Interviewer: One arginine stands out at this site, in a loop just after an aspartate and two glutamates. The target is a DUF3168 domain-containing protein from Hyphomicrobiales, and the binder is a 65-residue miniprotein.

Target: MSAPSHELVGLATARLRTYAPLTALIGANRVFLRVPDEERPPYVAMGEAVTRRSDVTCRRSTTVDLTVHAYSISSNSLQDVRAIADAVATALHDYPLALPTKRLVTLEHHGERVFYDVDGITGHAVVDFAAIIETP

Starting binder: DLDRLSDAQIRRNYRRLERVFDYYYANGGDFSPADKRRYFPYPPPTRGYLERILRALEERVEELA

Predicted starting complex, target first:
């Protein structure tokens, strides 16, 4: 199965796992597709990848909305999780991922939301991206 | 971890998280729809981690009593 969203998530994950400014913040091997139960922050988790058809721009193109989540402990500020979110955004914005069977046309950071999670302690960032992907 | 929180924050965070988990335990290991909408509009930290936080808060509240 070579859905555009599958290829995007796989290559984005690999990029984040090798981006030194991010791994300096969260440690090695801390970008998860599926987070182990009881995993402690800080870490990054790949979020949903939602595919939308674009009938008005290109018959062979697909738009994928990708979210990436960051978690960090901060009792008095959200500074740590913002730094992680900034590293995630920088790692992926305009980065030319070499998709196996598709062509990445654009990958753009669209913004983020940062907040304390239900425990009032864990900082959580949701980092949004939009990709345009063509099938050759 | 918790050392940066005030006593008021400890008590407040404990009460909230305890109520969320009370429903969870009473209802077959699922959070209430209201809690999901209010606190989990996005994927949360894992349940196991949150439960560990709940336990740590409980211990701190007992120390404050």
């Amino acid at each position: 199965m070579s859905a555009p969203s599958h290829e995007l998530v796989g290559l984005a994950t690999a990029r984040l796992r090798t981006y030194a400014p991010l791994t300096a913040l969260i440690g090695a091997n801390r970008v998860f597709l599926r987070v182990p139960d009881e995993e402690r922050p800080p870490y990054v988790a790949m979020g949903e990848a939602v595919t939308r058809r674009s009938d008005v721009t290109c018959r062979r193109s697909t738009t994928v909305d990708l979210t990436v989540h960051a978690y960090s402990i901060s009792s008095n500020s959200l500074q740590d999780v913002r730094a992680i979110a900034d590293a995630v955004a920088t790692a992926l914005h305009d980065y030319p991922l070499a998709l196996p069977t598709k062509r990445l046309v654009t990958l753009e950071h669209h913004g983020e939301r940062v907040f304390y999670d239900v425990d009032g302690i864990t900082g959580h960032a949701v980092v949004d991206f939009a990709a345009i992907i063509e099938t050759p | 971890d918790l050392d940066r929180l005030s006593d008021a924050q400890i008590r407040r965070n404990y009460r909230r998280l305890e109520r969320v988990f009370d429903y969870y335990y009473a209802n077959g290991g699922d959070f209430s729809p209201a809690d999901k909408r209010r606190y989990f509009p996005y994927p949360p930290p894992t349940r196991g981690y949150l439960e560990r936080i709940l336990r740590a808060l409980e211990e701190r509240v007992e120390e404050l009593a």

How should I read your answers?

Designer: The structures, and every effect on binding, are computed rather than measured. Each variant is compared with the parent sequence, the best binder design so far.

Interviewer: Is the Arg16→Val, Pro45→Met variant predicted to be the better binder?

Designer: No, predicted worse. In the binder, loop residue Pro45 rests against target Tyr71, Asp117 and Thr122, while Arg16 in the first helix only grazes the target. The variant has no reliable docked structure. Proline's rigidity may help shape that loop, but the mutations can't be separated.

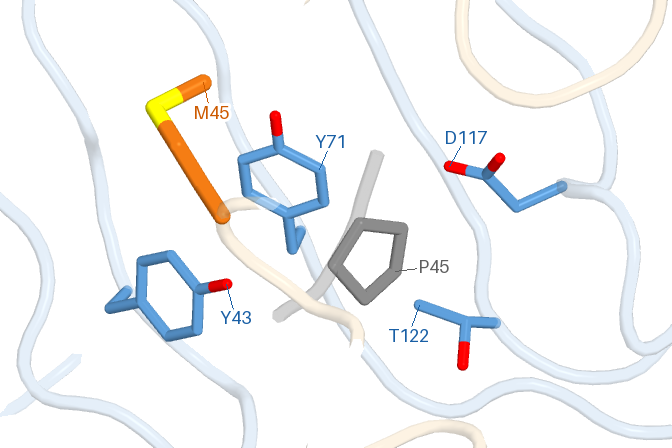
Pro45→Met, laid onto the parent's pose near target Tyr71, Asp117 and Thr122, with the old side chain gray, the new one orange and target residues blue. Throughout, dashed lines are the polar contacts of just the one model drawn; the discussion ignores those that don't recur across predictions.

Interviewer: Does Arg4→Phe with Arg16→Asp outperform the parent sequence?

Designer: Yes, it is predicted to, and both mutations are kept. Near the binder's N-terminus, Arg4 meets only target Ser75, whereas Phe4 also covers Ile73, Ser74 and Ile121. An aromatic ring plausibly suits those isoleucines. Asp16 makes no lasting contact, though it may still contribute.

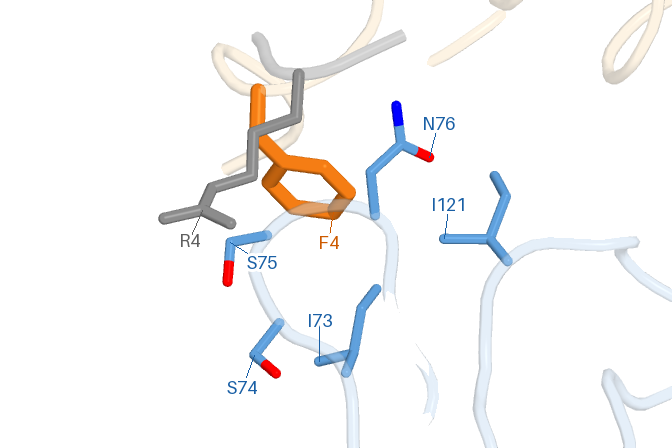
Arg4→Phe beside target Ile73, Ser74, Ser75 and Ile121.

Interviewer: What would you expect from Val20→Lys with Arg47→Ile?

Designer: Stronger binding, probably, so this becomes the parent sequence. In the first helix, Val20 has no regular partner, but Lys20 lies against target Val118, perhaps thanks to its longer carbon chain. Binder Tyr39 also gains contact with target Asp117. Position 47 merely brushes target Asp37 either way.

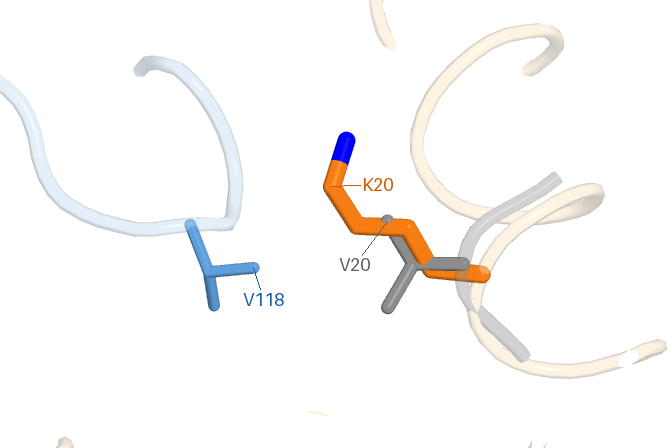
Val20→Lys beside target Val118.

Interviewer: Up, down or flat: binding after Ala8→Glu and Leu17→Met?

Designer: Sharply down, in the prediction. Both are in the first helix. Position 8 stays clear of the target, and Met17 meets target Asp119 as leucine does. Binder Tyr39 loses target Asp117, but that hardly explains such a drop.

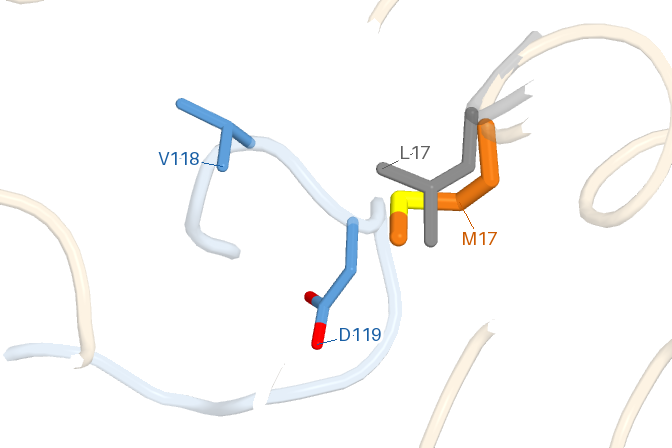
Leu17→Met beside target Val118 and Asp119.

Interviewer: Would Leu5→Phe with Tyr42→Val hurt the binder's grip?

Designer: Yes, predicted binding weakens greatly. The binder's loop residue Tyr42 spans target His69, Arg113, Phe115 and Val126 and hydrogen-bonds to Arg113. Valine retains only His69, probably being too short to cover these strands. Phe5 keeps leucine's contact with target Ile121, but neighbouring Phe4 loses both target isoleucines, so either mutation could matter.

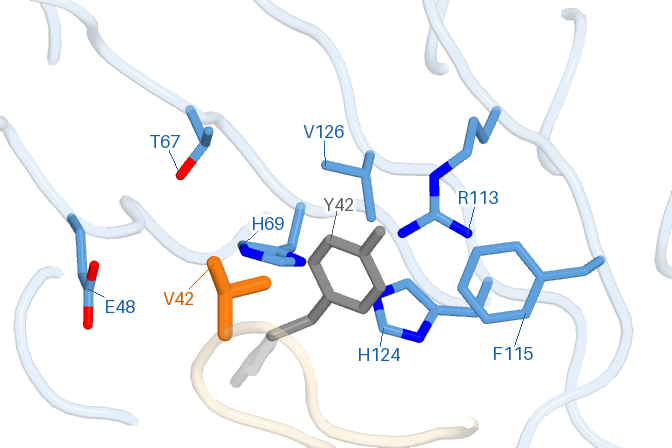
Tyr42→Val with target His69, Arg113, Phe115 and Val126.

Interviewer: Predict the effect of Leu2→Ile and Leu17→Tyr on complex formation.

Designer: It is predicted to be strongly disfavoured. Position 2, in the N-terminal loop, skims the target before and after. Tyr17 keeps target Asp119 and adds Val118, so the contacts don't account for the loss.

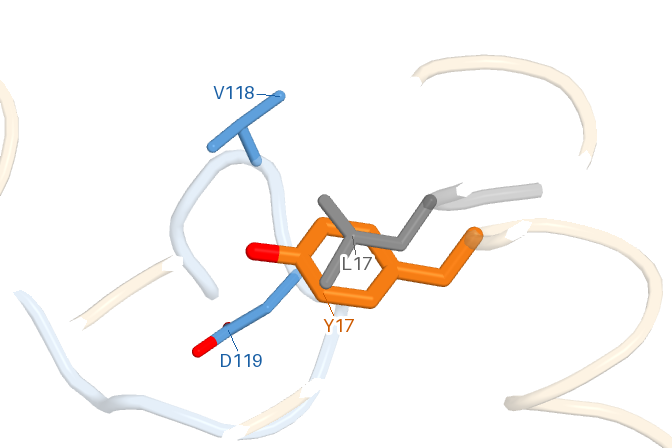
Leu17→Tyr beside target Val118 and Asp119.

Interviewer: Is the Phe4→Leu, Tyr49→Leu variant the better binder?

Designer: No, predicted far worse. In the parent's third helix, Tyr49 lies along target Glu38, Arg40 and Pro41 and hydrogen-bonds to Thr122. Leucine can't make that side-chain bond, and Phe4's ring goes too. With no dependable placement for this variant, that explanation is tentative.

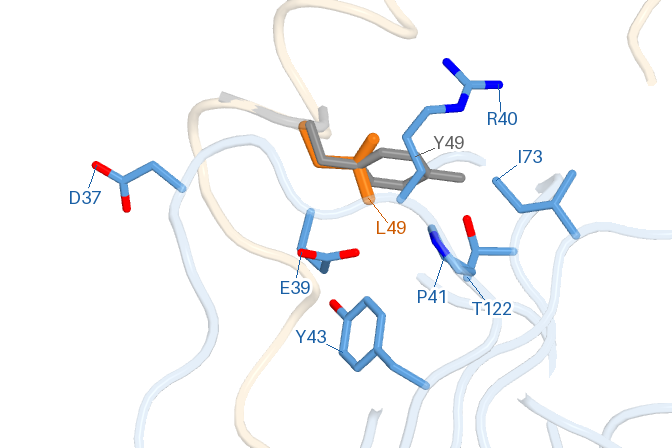
Tyr49→Leu with target Arg40, Pro41 and Thr122.

Interviewer: Does Ile47→His with Tyr49→Asn outperform the parent sequence?

Designer: No, it is predicted to underperform badly. His47 drops a marginal contact with target Asp37. Asn49 only grazes target Pro41 and its surroundings, without the hydrogen bond to Thr122. Binder Thr46 also loses its bond to the backbone of target Glu38. A small polar group seems unable to replace tyrosine's reach.

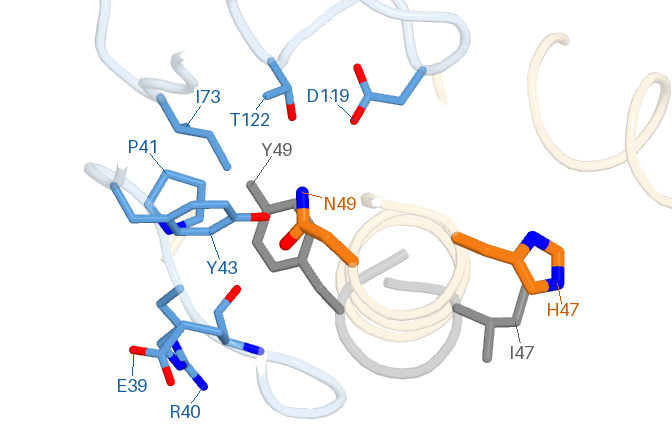
Tyr49→Asn and Ile47→His with target Arg40, Pro41 and Thr122.

Interviewer: What would you expect from Leu2→Met alone?

Designer: Weaker binding, likely. Leu2 brushes target Ile73 and Ile121, and methionine brushes only Ile121, while binder Ile53 gains target Asp119. This mutation is responsible, though such small contact changes don't show why.

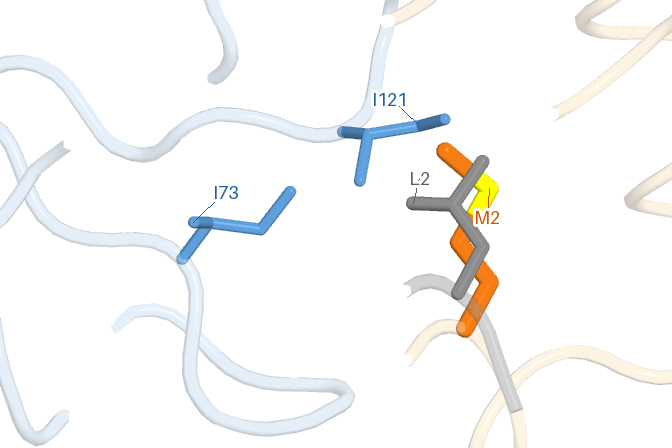
Leu2→Met near target Ile73 and Ile121.

Interviewer: Up, down or flat after Leu17→Tyr and Pro43→Phe?

Designer: Far down, as modelled. Binder Pro43 sits against target His69, and its backbone hydrogen-bonds to Tyr71. Phenylalanine loses that bond and hardly reaches either residue, suggesting proline positions the loop. But Tyr17, still against target Asp119, appeared in another poor variant and may share the blame.

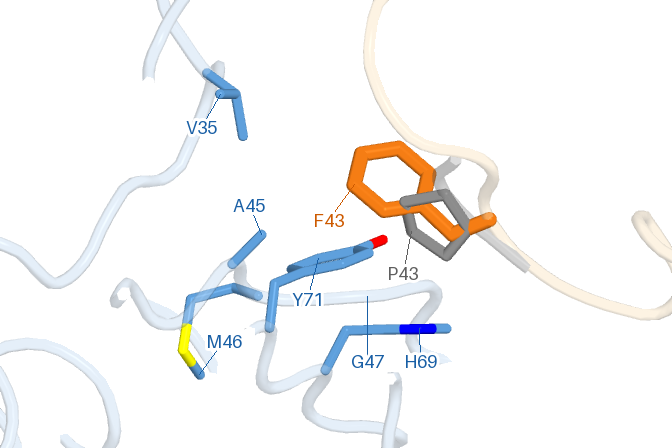
Pro43→Phe near target His69 and Tyr71.

Interviewer: Would Tyr42→Glu with Pro44→Phe hurt the grip?

Designer: Yes, severely, by prediction. No trustworthy complex emerges. Glutamate would put a charge where the binder's ring covers target Phe115 and Val126, which is plausibly costly even with Arg113 nearby. Pro44 only skims target Tyr71 but may stiffen the binder's loop.

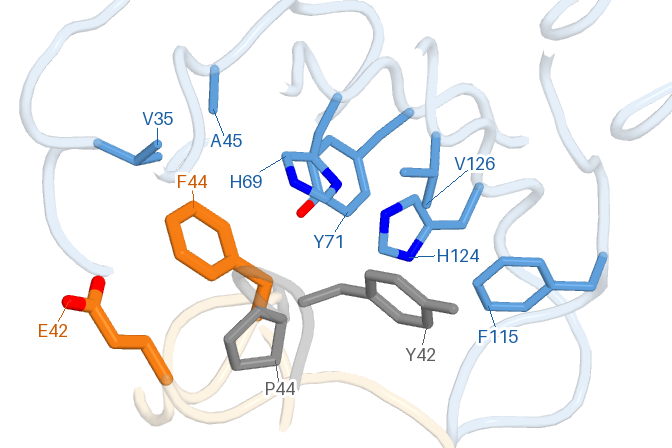
Tyr42→Glu and Pro44→Phe, laid onto the parent's pose near target His69, Tyr71, Phe115 and Val126.

Interviewer: How do Leu17→Ala and Lys20→Tyr affect complex formation?

Designer: It is predicted to be heavily disfavoured. Ala17 no longer reaches target Asp119, while Tyr20 keeps lysine's contact with Val118. Binder Phe4 loses target Ser74 and Ile121, and binder Tyr39 loses target Asp117. Altered packing of the first helix may spread through the interface.

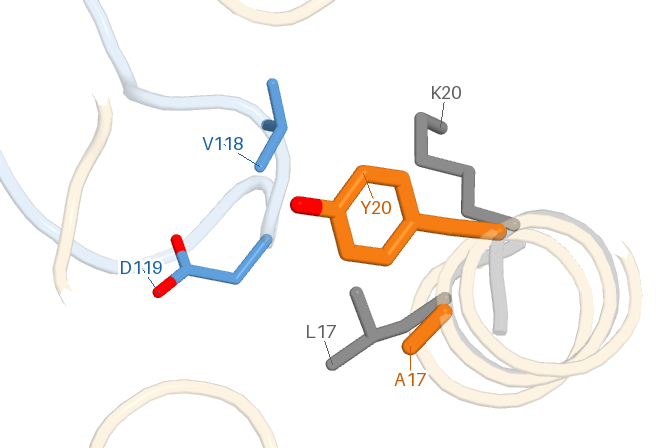
Lys20→Tyr and Leu17→Ala near target Val118 and Asp119.

Interviewer: Is the Leu2→Met, Pro45→Phe variant the better binder?

Designer: No, predicted much worse. Met2 again just brushes target Ile121. Phe45 keeps target Tyr71 but loses Asp117, while binder Tyr42 loses target Arg113 and binder Pro43 loses target His69. Leu2→Met alone costs less, so replacing proline probably adds damage by disturbing the loop.

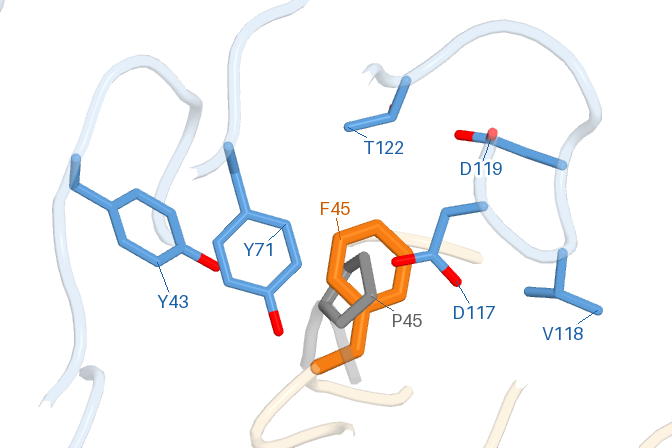
Pro45→Phe with target Tyr71, Asp117 and Thr122.

Interviewer: Does Ala56→Glu outperform the parent sequence?

Designer: Yes, it is predicted to, and it is carried forward. Ala56, on the third helix, has no consistent contact. Glutamate reaches target Arg40 and forms a salt bridge. As the only mutation, it earns the credit, most likely through that charge pairing.

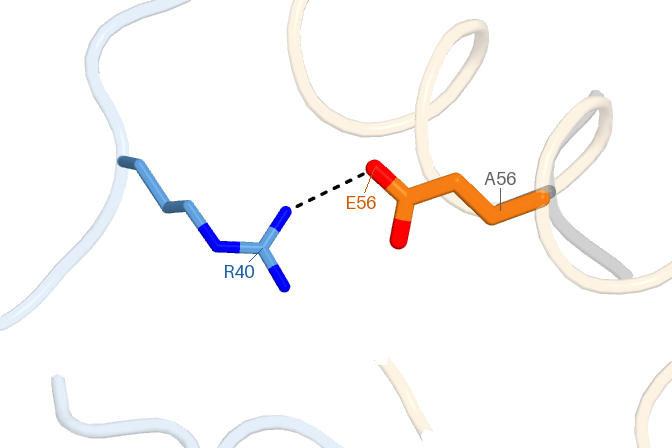
Ala56→Glu beside target Arg40.

Interviewer: What would you expect from Leu2→Ile with Tyr49→His?

Designer: Much weaker binding, likely. His49 retains target Pro41 and the hydrogen bond to Thr122 but gives up Glu38 and Arg40, so the bond alone seems insufficient. Binder Arg52 now sits close to target Arg40, a like charge. Ile2 settles against target Ile121 as binder Phe4 loses it, which may also count.

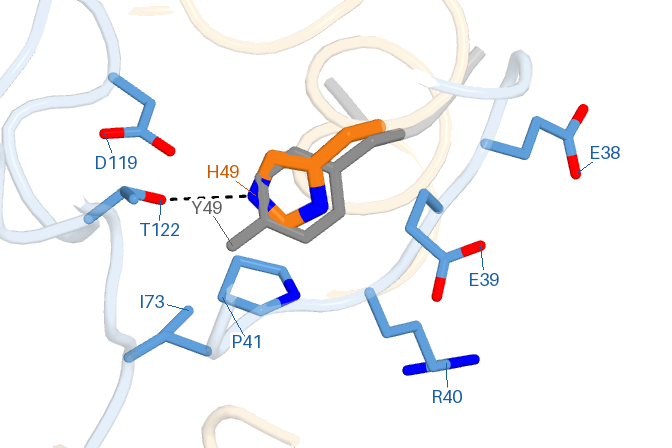
Tyr49→His with target Glu38, Arg40, Pro41 and Thr122.

Interviewer: Up, down or flat after Leu17→Phe and Leu50→Met?

Designer: Down, in the prediction. Phe17 adds target Val118 to its Asp119 contact. In the third helix, Leu50 rests on both those residues, while methionine only grazes Val118. Leucine's branched shape may fit this target loop better.

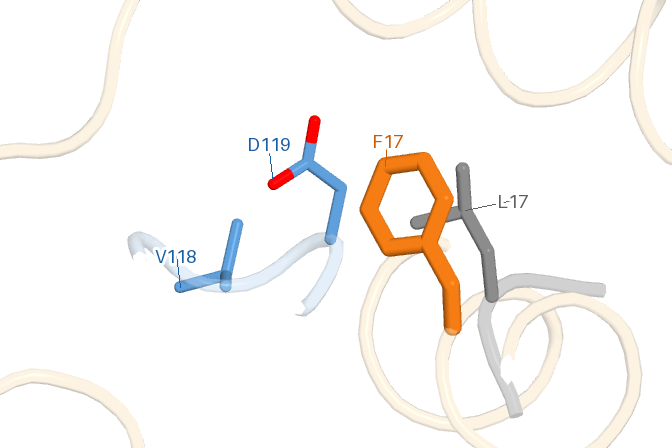
Leu17→Phe beside target Val118 and Asp119.

Interviewer: Which design comes out best overall?

Designer: The one combining Arg4→Phe, Arg16→Asp, Val20→Lys, Arg47→Ile and Ala56→Glu. It is predicted to bind far better than the start, with a confidently modelled interface.

Final binder: DLDFLSDAQIRRNYRDLERKFDYYYANGGDFSPADKRRYFPYPPPTIGYLERILRELEERVEELA

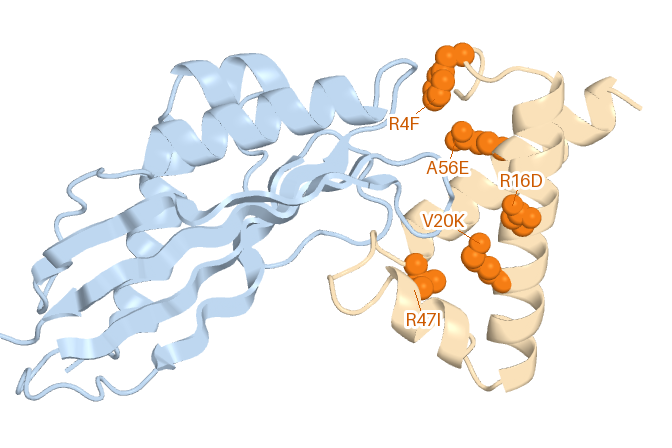
The final complex, with the target pale blue, the binder pale orange and side chains that differ from the start as orange spheres.

Interviewer: So what does this target want from a binder?

Designer: The predictions favour large aromatic side chains at separate patches. Binder Phe4 covers target Ile73 and Ile121, binder Tyr42 lies across the strands around target Phe115, and binder Tyr49 both rests on the target's Arg40 loop and hydrogen-bonds to Thr122. They also favour prolines at binder positions 43 and 45, beside target Tyr71, and leucines at 17 and 50, against target Asp119. A long side chain at binder position 20 reaches target Val118, and glutamate at 56 pairs with target Arg40.

They argue against shrinking those aromatics, replacing the loop prolines, or changing Leu2 or Leu17, even for something that touches more of the target. Most of this rests on paired mutations, so the clearest lessons for a single position are to keep Leu2 rather than methionine and to give target Arg40 an acidic partner.